# Fitting a nanobody to a helical face of Protein C10

The surface this nanobody covers on Protein C10, from Lygus hesperus, is mostly helical, with acidic and polar side chains set among hydrophobic ones. All structures and binding effects described here are computed, not measured.

The target sequence, which may be one domain of the protein: MMSDPSIFTPETARAALNAILEALEQEDNAVKINEAKVGAGNDMLKVMQYVFPLIVQVEMDVIKKFGFTDTREGIIQFTQLIVSLEKEDDIVADLHSQVRGYYLPPVTISNDMGL

The starting nanobody: DVQLVESGGGVVQPGGSLRLSCVASGYTFGIRSMGWYRQAPGKEREKVAHIFHLGQTEYADSAKGRFTISRDESKNTVYLQMNSLRPEDTAAYYCRAIDSKESRGYWGQGTLVTVSS

Computed backbone of the complex, before any changes:
């Protein structure tokens, strides 16, 4: 189980988020995620069904190395701690935004409507 | 070490446009996000716009629809196109870059934007 939250520092949060980003970029994971994103397109139901589980699995595999359970409960607890630390550390906030970017569907830059 | 150099600030009338540039140099290998903050006199520094290595962007509410962040093909330069400028956009604009590998942030020296009649 997750250790005492009072010892989960901004430095530890940065390390965990970076480890997640590195894992997401490993070729095996990156290929699987990209294929799922291409297949889902902008269909949010397909993104939730086929993309999210791949990313969640990577996060679970990483956060267990930081003392969280590799379950949905563990991800929720991890995320709650990260959100609280974002208020204190803009690098934690930025790294978390990078992780959340993987959950977004493929985005086609639309033509501006006047600009 | 990473150095960030902003340019493109100046004085413009309300409704006008400016394009800010930020060039990153030095050891930029781990830079995965770059963006802009601003600080008006007497106020705290606030995020304006940010672009991440996957291409996604984030904007403050005050910037949406008027400002566009973009990146050069070389990952070392970002731009902020500011349209429909208002007096409340008057501020020092600072480039921010985050090195994910080293978990470290860098600031530029800032470029002044003044919007007045």
């Amino acid at each position: 189980m997750m250790s005492d939250p009072s010892i989960f520092t901004p430095e530890t949060a940065r390390a965990a988020l970076n480890a997640i980003l590195e894992a997401l970029e490993q070729e095996d994971n990156a290929v699987k995620i990209n294929e799922a994103k291409v297949g889902a397109g902008n269909d949010m139901l397909k993104v939730m069904q086929y993309v999210f589980p791949l990313i969640v699995q990577v996060e679970m595999d990483v956060i267990k190395k930081f003392g969280f359970t590799d379950t949905r409960e563990g991800i929720i607890q991890f995320t709650q701690l990260i959100v609280s630390l974002e208020k204190e550390d803009d690098i934690v906030a930025d790294l978390h935004s990078q992780v959340r970017g993987y959950y977004l569907p493929p985005v086609t830059i639309s033509n501006d409507m006047g600009l | 070490d990473v150095q960030l150099v902003e340019s493109g600030g100046g004085v413009v009338q309300p409704g006008g446009s400016l394009r800010l540039s930020c060039v990153a140099s030095g050891y930029t290998f781990g830079i995965r996000s770059m963006g802009w903050y601003r600080q008006a006199p007497g106020k705290e520094r606030e995020k304006v716009a940010h672009i991440f290595h996957l291409g996604q962007t984030e904007y403050a509410d005050s910037a949406k629809g008027r400002f566009t962040i973009s990146r050069d093909e070389s990952k070392n330069t970002v731009y902020l196109q500011m349209n429909s400028l208002r007096p409340e956009d008057t501020a020092a604009y600072y480039c921010r870059a985050i090195d994910s590998k080293e978990s470290r942030g860098y600031w530029g020296q800032g470029t002044l934007v003044t919007v007045s009649s």

Residues are numbered sequentially along each chain, not by an antibody scheme. Initially, the nanobody's CDR1 and CDR2 loops reach the target's E25, D94 and the stretch from S97 to L104, while CDR3 meets R14, D90, I91, D94 and Q98. Every change is in the binder, and each mutant is made from, and compared with, the best design so far.

## S33N and L54N

Together, S33N and L54N are predicted to weaken binding greatly. In CDR1, S33 hydrogen-bonds to the target's D94, and in CDR2, L54 rests against the target's Y102. Asparagine lengthens the first side chain and makes the second polar. Either could be costly, but the mutant has no reliable placement to inspect.

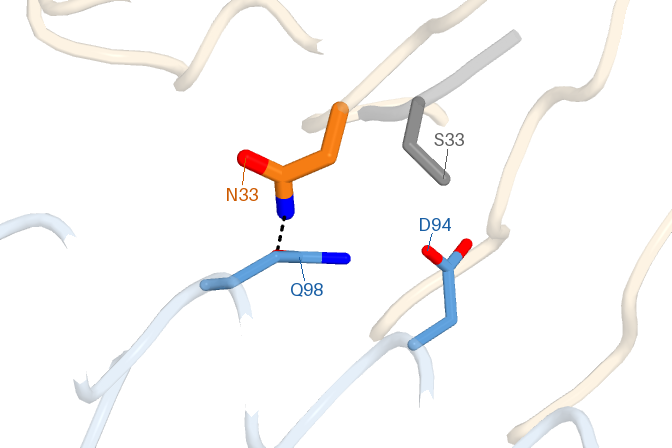
S33N near the target's D94 and Q98, with the old side chain gray, the new one orange and target residues blue. Each close-up shows one of several predicted models, with close polar atoms joined by dashes; the text counts only contacts that most of the models share.

## I98L and K101R

Computed binding goes up with I98L and K101R, both in CDR3. Leucine keeps isoleucine's contacts with the target's I91 and D94 and adds D90. Where lysine only grazed the target's N18, arginine hydrogen-bonds to it, lies against L21 and L95, and forms a salt bridge with E25. A long stem with a broad, charged tip plausibly suits this mixed patch.

The pose also shifts. The binder's R32 and H53 let go of E25, F52 trades the target's Q98 for D94, and the binder's S100 gains contacts with I91 and D94. Both changes carry forward, and neither can claim sole credit.

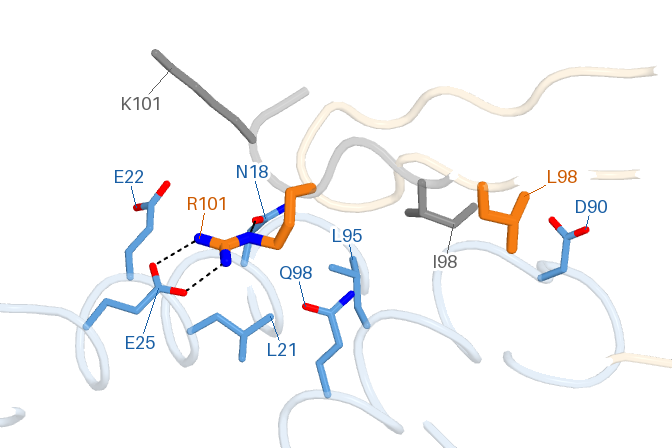
K101R and I98L with the target's N18, L21, E25, D90 and L95.

## L54D and L98W

The pairing of L54D with L98W is computed to be highly unfavorable. The binder's L54 now only brushes the target's G101 and L104, whereas L98 sits against D90, I91 and D94. Tryptophan may be too bulky there, although no dependable pose emerges to show it.

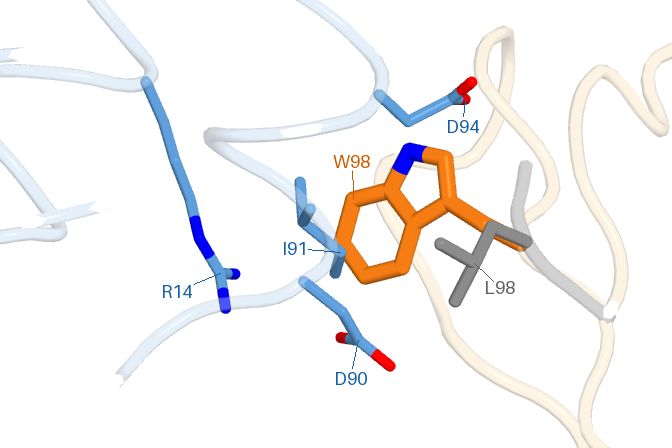
L98W laid onto the earlier pose, beside the target's R14, D90, I91 and D94.

## L98F and R104G

L98F with R104G is predicted to destabilize the complex severely, leaving its arrangement uncertain. Phenylalanine puts a rigid ring where leucine meets the target's D90, I91 and D94. The binder's R104 has little contact beyond a touch on I91, but glycine could loosen CDR3.

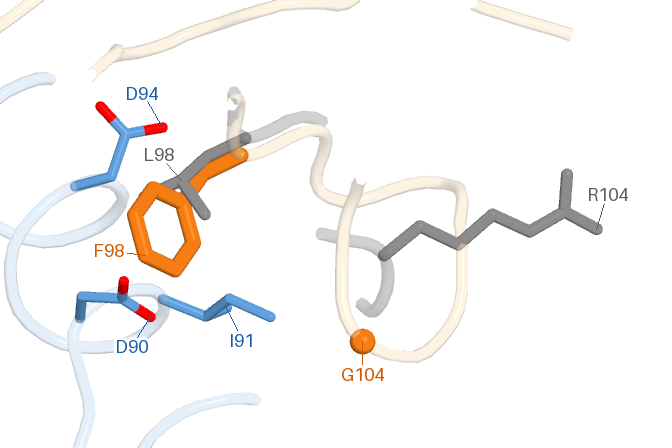
L98F and R104G overlaid on the earlier pose, near the target's D90, I91 and D94.

## R96S and S100T

With R96S and S100T, computed binding drops sharply and no clear pose remains. Serine cannot replace the salt bridge from the binder's R96 to the target's D90. The binder's S100 nestles among the target's I91, D94 and L95, hydrogen-bonding to D94 and Q98, so even threonine's extra methyl might crowd it.

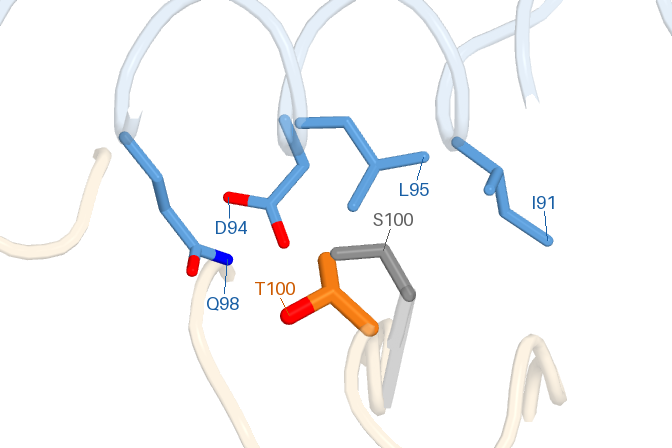
S100T placed on the earlier pose among the target's I91, D94, L95 and Q98.

## S100R and R104P

Combining S100R and R104P is predicted to weaken binding substantially. Arginine might seem a good partner for the target's D94, but it probably needs more room than serine's niche offers. Proline at binder position 104, on the fringe of the target's I91, also constrains the backbone. The model cannot place this mutant with confidence.

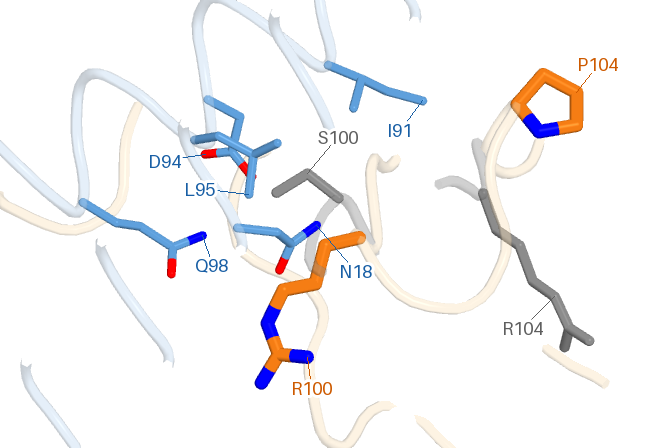
S100R and R104P on the earlier pose, with the target's N18, I91, D94, L95 and Q98.

## F52W and S103P

F52W plus S103P is computed to be very unfavorable. In CDR2, F52 covers the target's A93, D94 and S97, while in CDR3, S103 skims R14 and I91. A larger ring or a stiffer loop could spoil the fit, and without a trustworthy pose both explanations stay open.

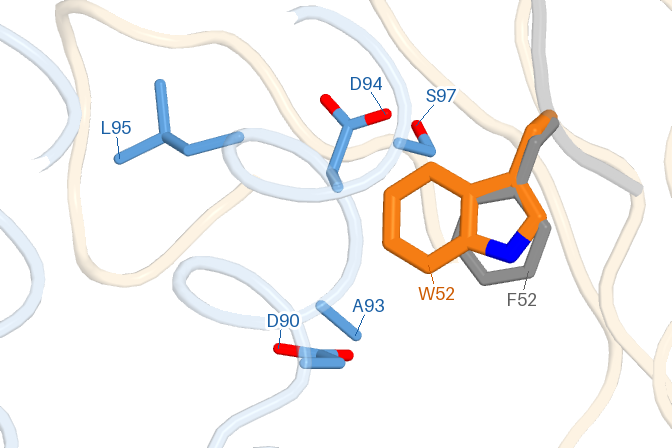
F52W superimposed on the earlier pose, by the target's A93, D94 and S97.

## L98Y and S103W

Computed binding falls steeply for L98Y with S103W. Tyrosine brings another ring to leucine's spot against the target's D90, I91 and D94, and tryptophan replaces a small serine beside R14. The added bulk may keep CDR3 from settling, which would fit the lack of a well-defined complex.

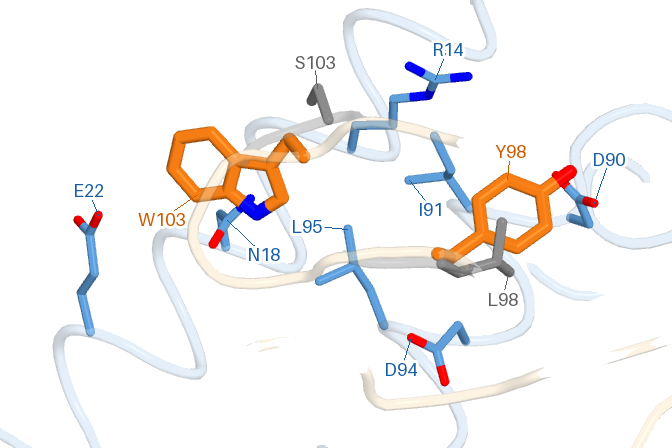
S103W and L98Y laid onto the earlier pose, near the target's R14, D90, I91 and D94.

## S33R and G105T

S33R and G105T together are predicted to destabilize the complex greatly, and its geometry is unresolved. As with asparagine earlier, a longer side chain may not reproduce the short hydrogen bond from the binder's S33 to the target's D94. Threonine also adds a branched side chain in CDR3, where glycine lightly touches the target's I91.

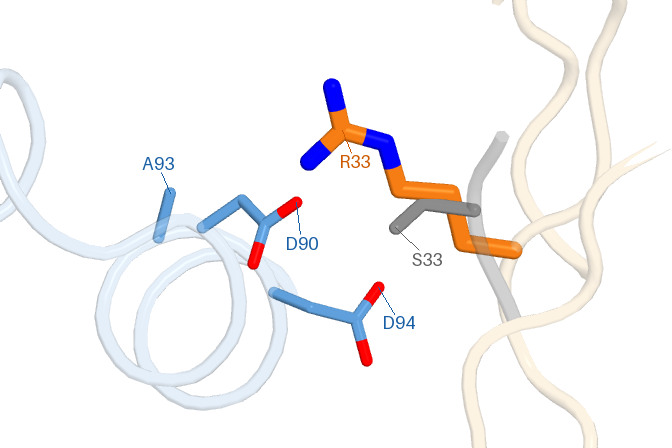
S33R beside the target's D90, A93 and D94.

## R32E and L98I

The mutant carrying R32E and L98I is computed to be strongly unfavorable. Binder position 32 still leans on the target's Q98, and the restored isoleucine meets D90, I91 and D94 as leucine does. Only the contact between the binder's S100 and the target's I91 disappears, which hardly explains so large a drop. Reversing a charge near an acidic surface may contribute.

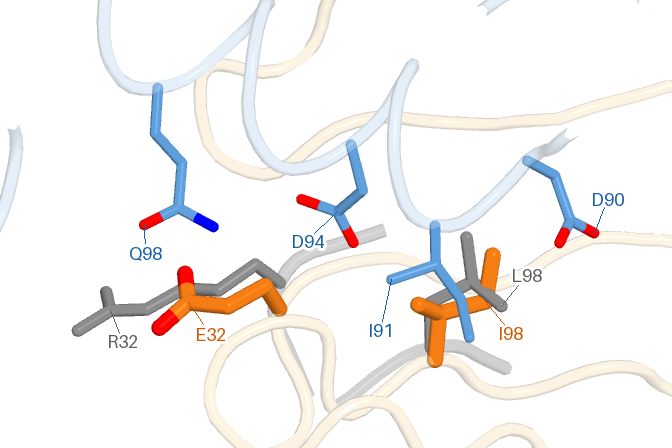
L98I and R32E with the target's D90, I91, D94 and Q98.

## H53L and L98N

For H53L with L98N, computed binding goes far down, and no convincing pose is found. In CDR2, leucine replaces a histidine lying against the target's Q98. Asparagine at binder position 98 is near leucine's size but polar, so it may lose the hydrophobic contact with the target's I91.

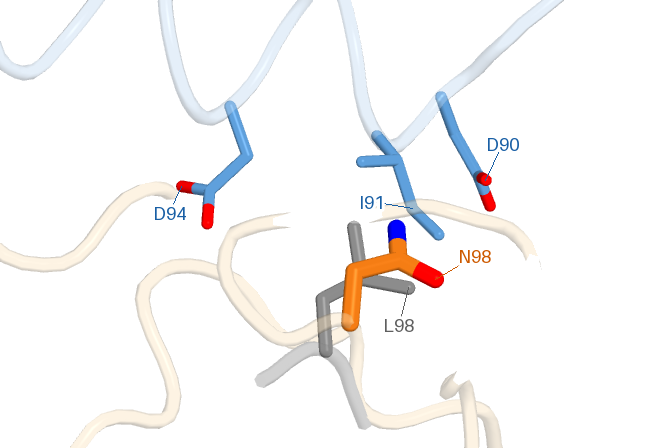
L98N overlaid on the earlier pose, against the target's D90, I91 and D94.

## F52Y and S103G

F52Y with S103G is predicted to strengthen binding. Tyrosine covers the same target residues as phenylalanine, A93, D94 and S97, and glycine stays in glancing contact with R14 and I91. The contacts therefore do not explain the gain. A hydroxyl may suit the polar surroundings, or glycine may relax CDR3. Both changes join the best design so far.

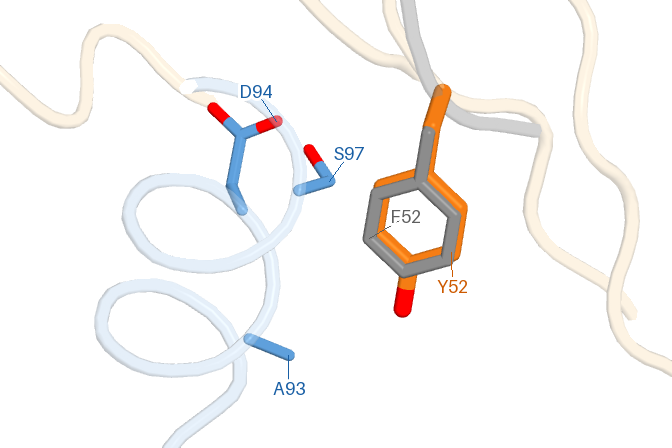
F52Y next to the target's A93, D94 and S97.

## F29S and Q56F

F29S and Q56F are predicted to weaken binding. In CDR2, phenylalanine reaches the target's L104, where glutamine had no steady contact by this stage. Position 29 in CDR1 has no lasting target contact before or after, so the contacts leave the decline unexplained. F29 may help support its own loop.

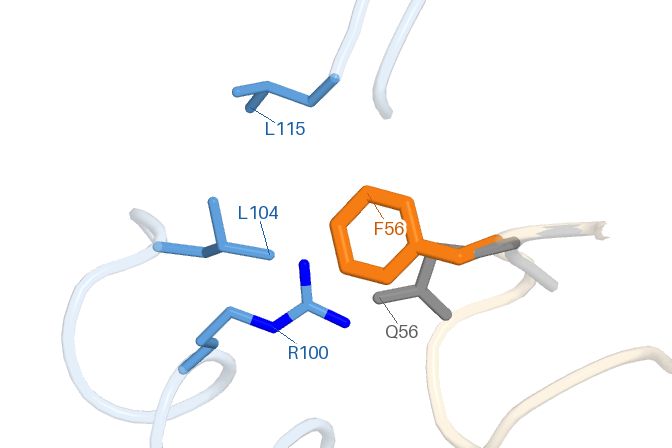
Q56F near the target's R100, L104 and L115.

## L54H and L98R

Computed binding plunges with L54H and L98R, and the binder's placement becomes uncertain. Histidine alters a light contact with the target's G101 and L104. Arginine offers a positive charge to the target's D90 and D94, but may be too long and polar for leucine's place against I91.

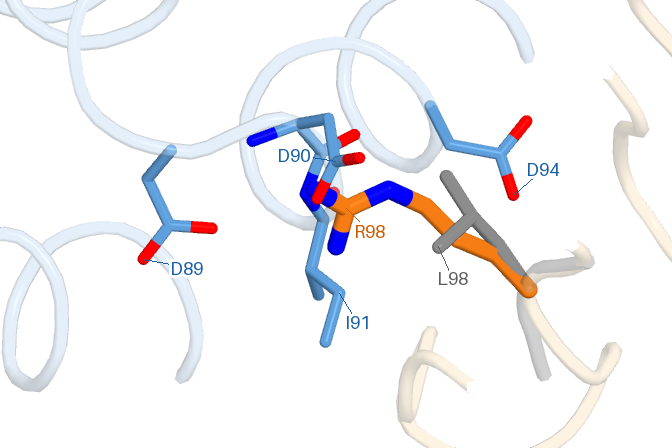
L98R placed on the earlier pose, with the target's D89, D90, I91 and D94.

## Y52H and G105V

Y52H alongside G105V is computed to be deeply unfavorable. Histidine's smaller, more polar ring may cover the target's A93, D94 and S97 less well. Valine, like threonine before it, could crowd the target's I91 or distort CDR3. There is no reliable pose to check either idea against.

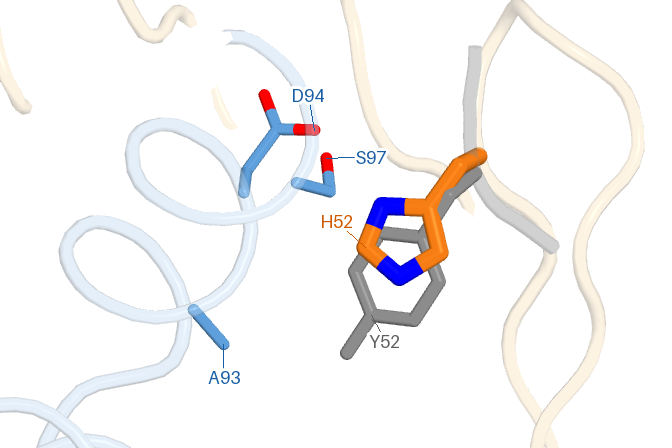
Y52H superimposed on the earlier pose, near the target's A93, D94 and S97.

## L54D and R104Y

L54D, this time with R104Y, is predicted to destabilize the complex. Where leucine brushed the target's G101 and L104, aspartate meets S97 and forms a salt bridge with the target's R100. In CDR3, tyrosine loses arginine's faint contact with the target's I91. The new bridge evidently does not offset the pair's costs, perhaps including the removal of water from the aspartate.

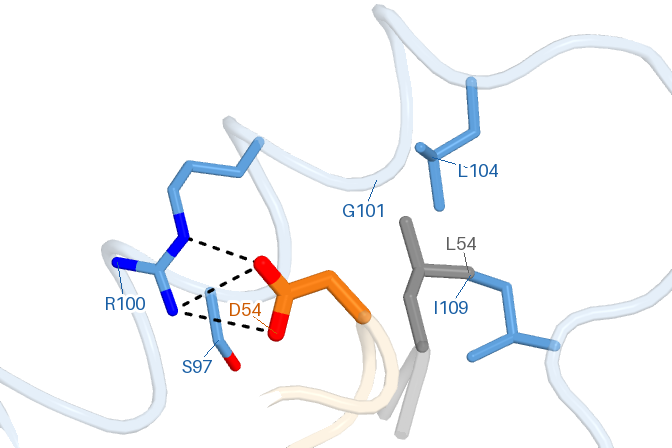
L54D with the target's S97, R100, G101 and L104, the old binder laid onto the new pose.

## I31V and H53E

I31V and H53E are computed to be favorable, and both are kept. Position 31 in CDR1 makes no steady target contact with either side chain. Glutamate just reaches the target's Q98, which H53 had stopped contacting consistently, and the binder's R32 now settles against Q98 too. The changes may help position R32, though these modest differences do not establish a cause.

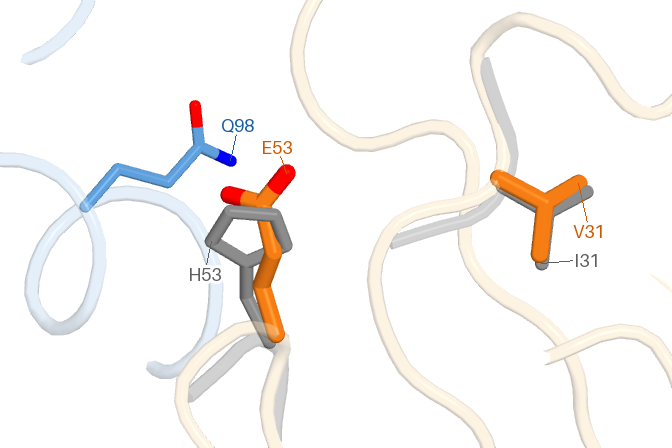
H53E and I31V with the target's Q98.

## The resulting nanobody

The best design overall carries I31V, F52Y, H53E, I98L, K101R and S103G. Its predicted binding is far stronger than the starting design's, and its interface is modelled with confidence.

Its sequence: DVQLVESGGGVVQPGGSLRLSCVASGYTFGVRSMGWYRQAPGKEREKVAHIYELGQTEYADSAKGRFTISRDESKNTVYLQMNSLRPEDTAAYYCRALDSREGRGYWGQGTLVTVSS

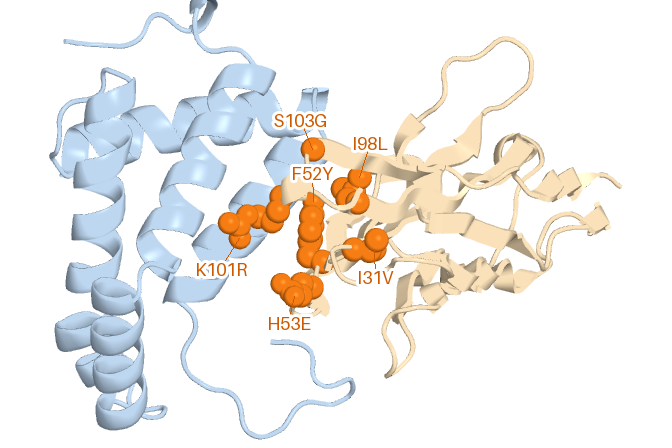
The final complex, with the target pale blue, the binder pale orange and side chains that differ from the start as orange spheres.

## What this target wants from a binder

The predictions favor hydrogen-bond donors and positive charges facing the target's acidic residues. The binder's R96 pairs with the target's D90, which also accepts a hydrogen bond from framework Y37. Small serines at binder positions 33 and 100 hydrogen-bond to the target's D94, and the binder's S100 and R32 both hydrogen-bond to its Q98. Arginine at binder position 101 spans the target's N18, L21, E25 and L95.

Around these polar contacts, the models favor leucine at binder position 98, against the target's D90 and D94, and tyrosine at 52, over A93, D94 and S97. In CDR3, the favored design has glycines at 103 and 105. The binder's E58 remains close to the like-charged target E86, a possible repulsion left untested.

The predictions discourage larger side chains at binder positions 33, 100, 103 and 105, aromatic or polar ones at 98, tryptophan or histidine at 52, and losing the arginines at 32, 96 and 104. Polar replacements for the binder's L54 also appear only in mutants with weaker computed binding. Since every change came with a partner, these preferences are inferences from pairs.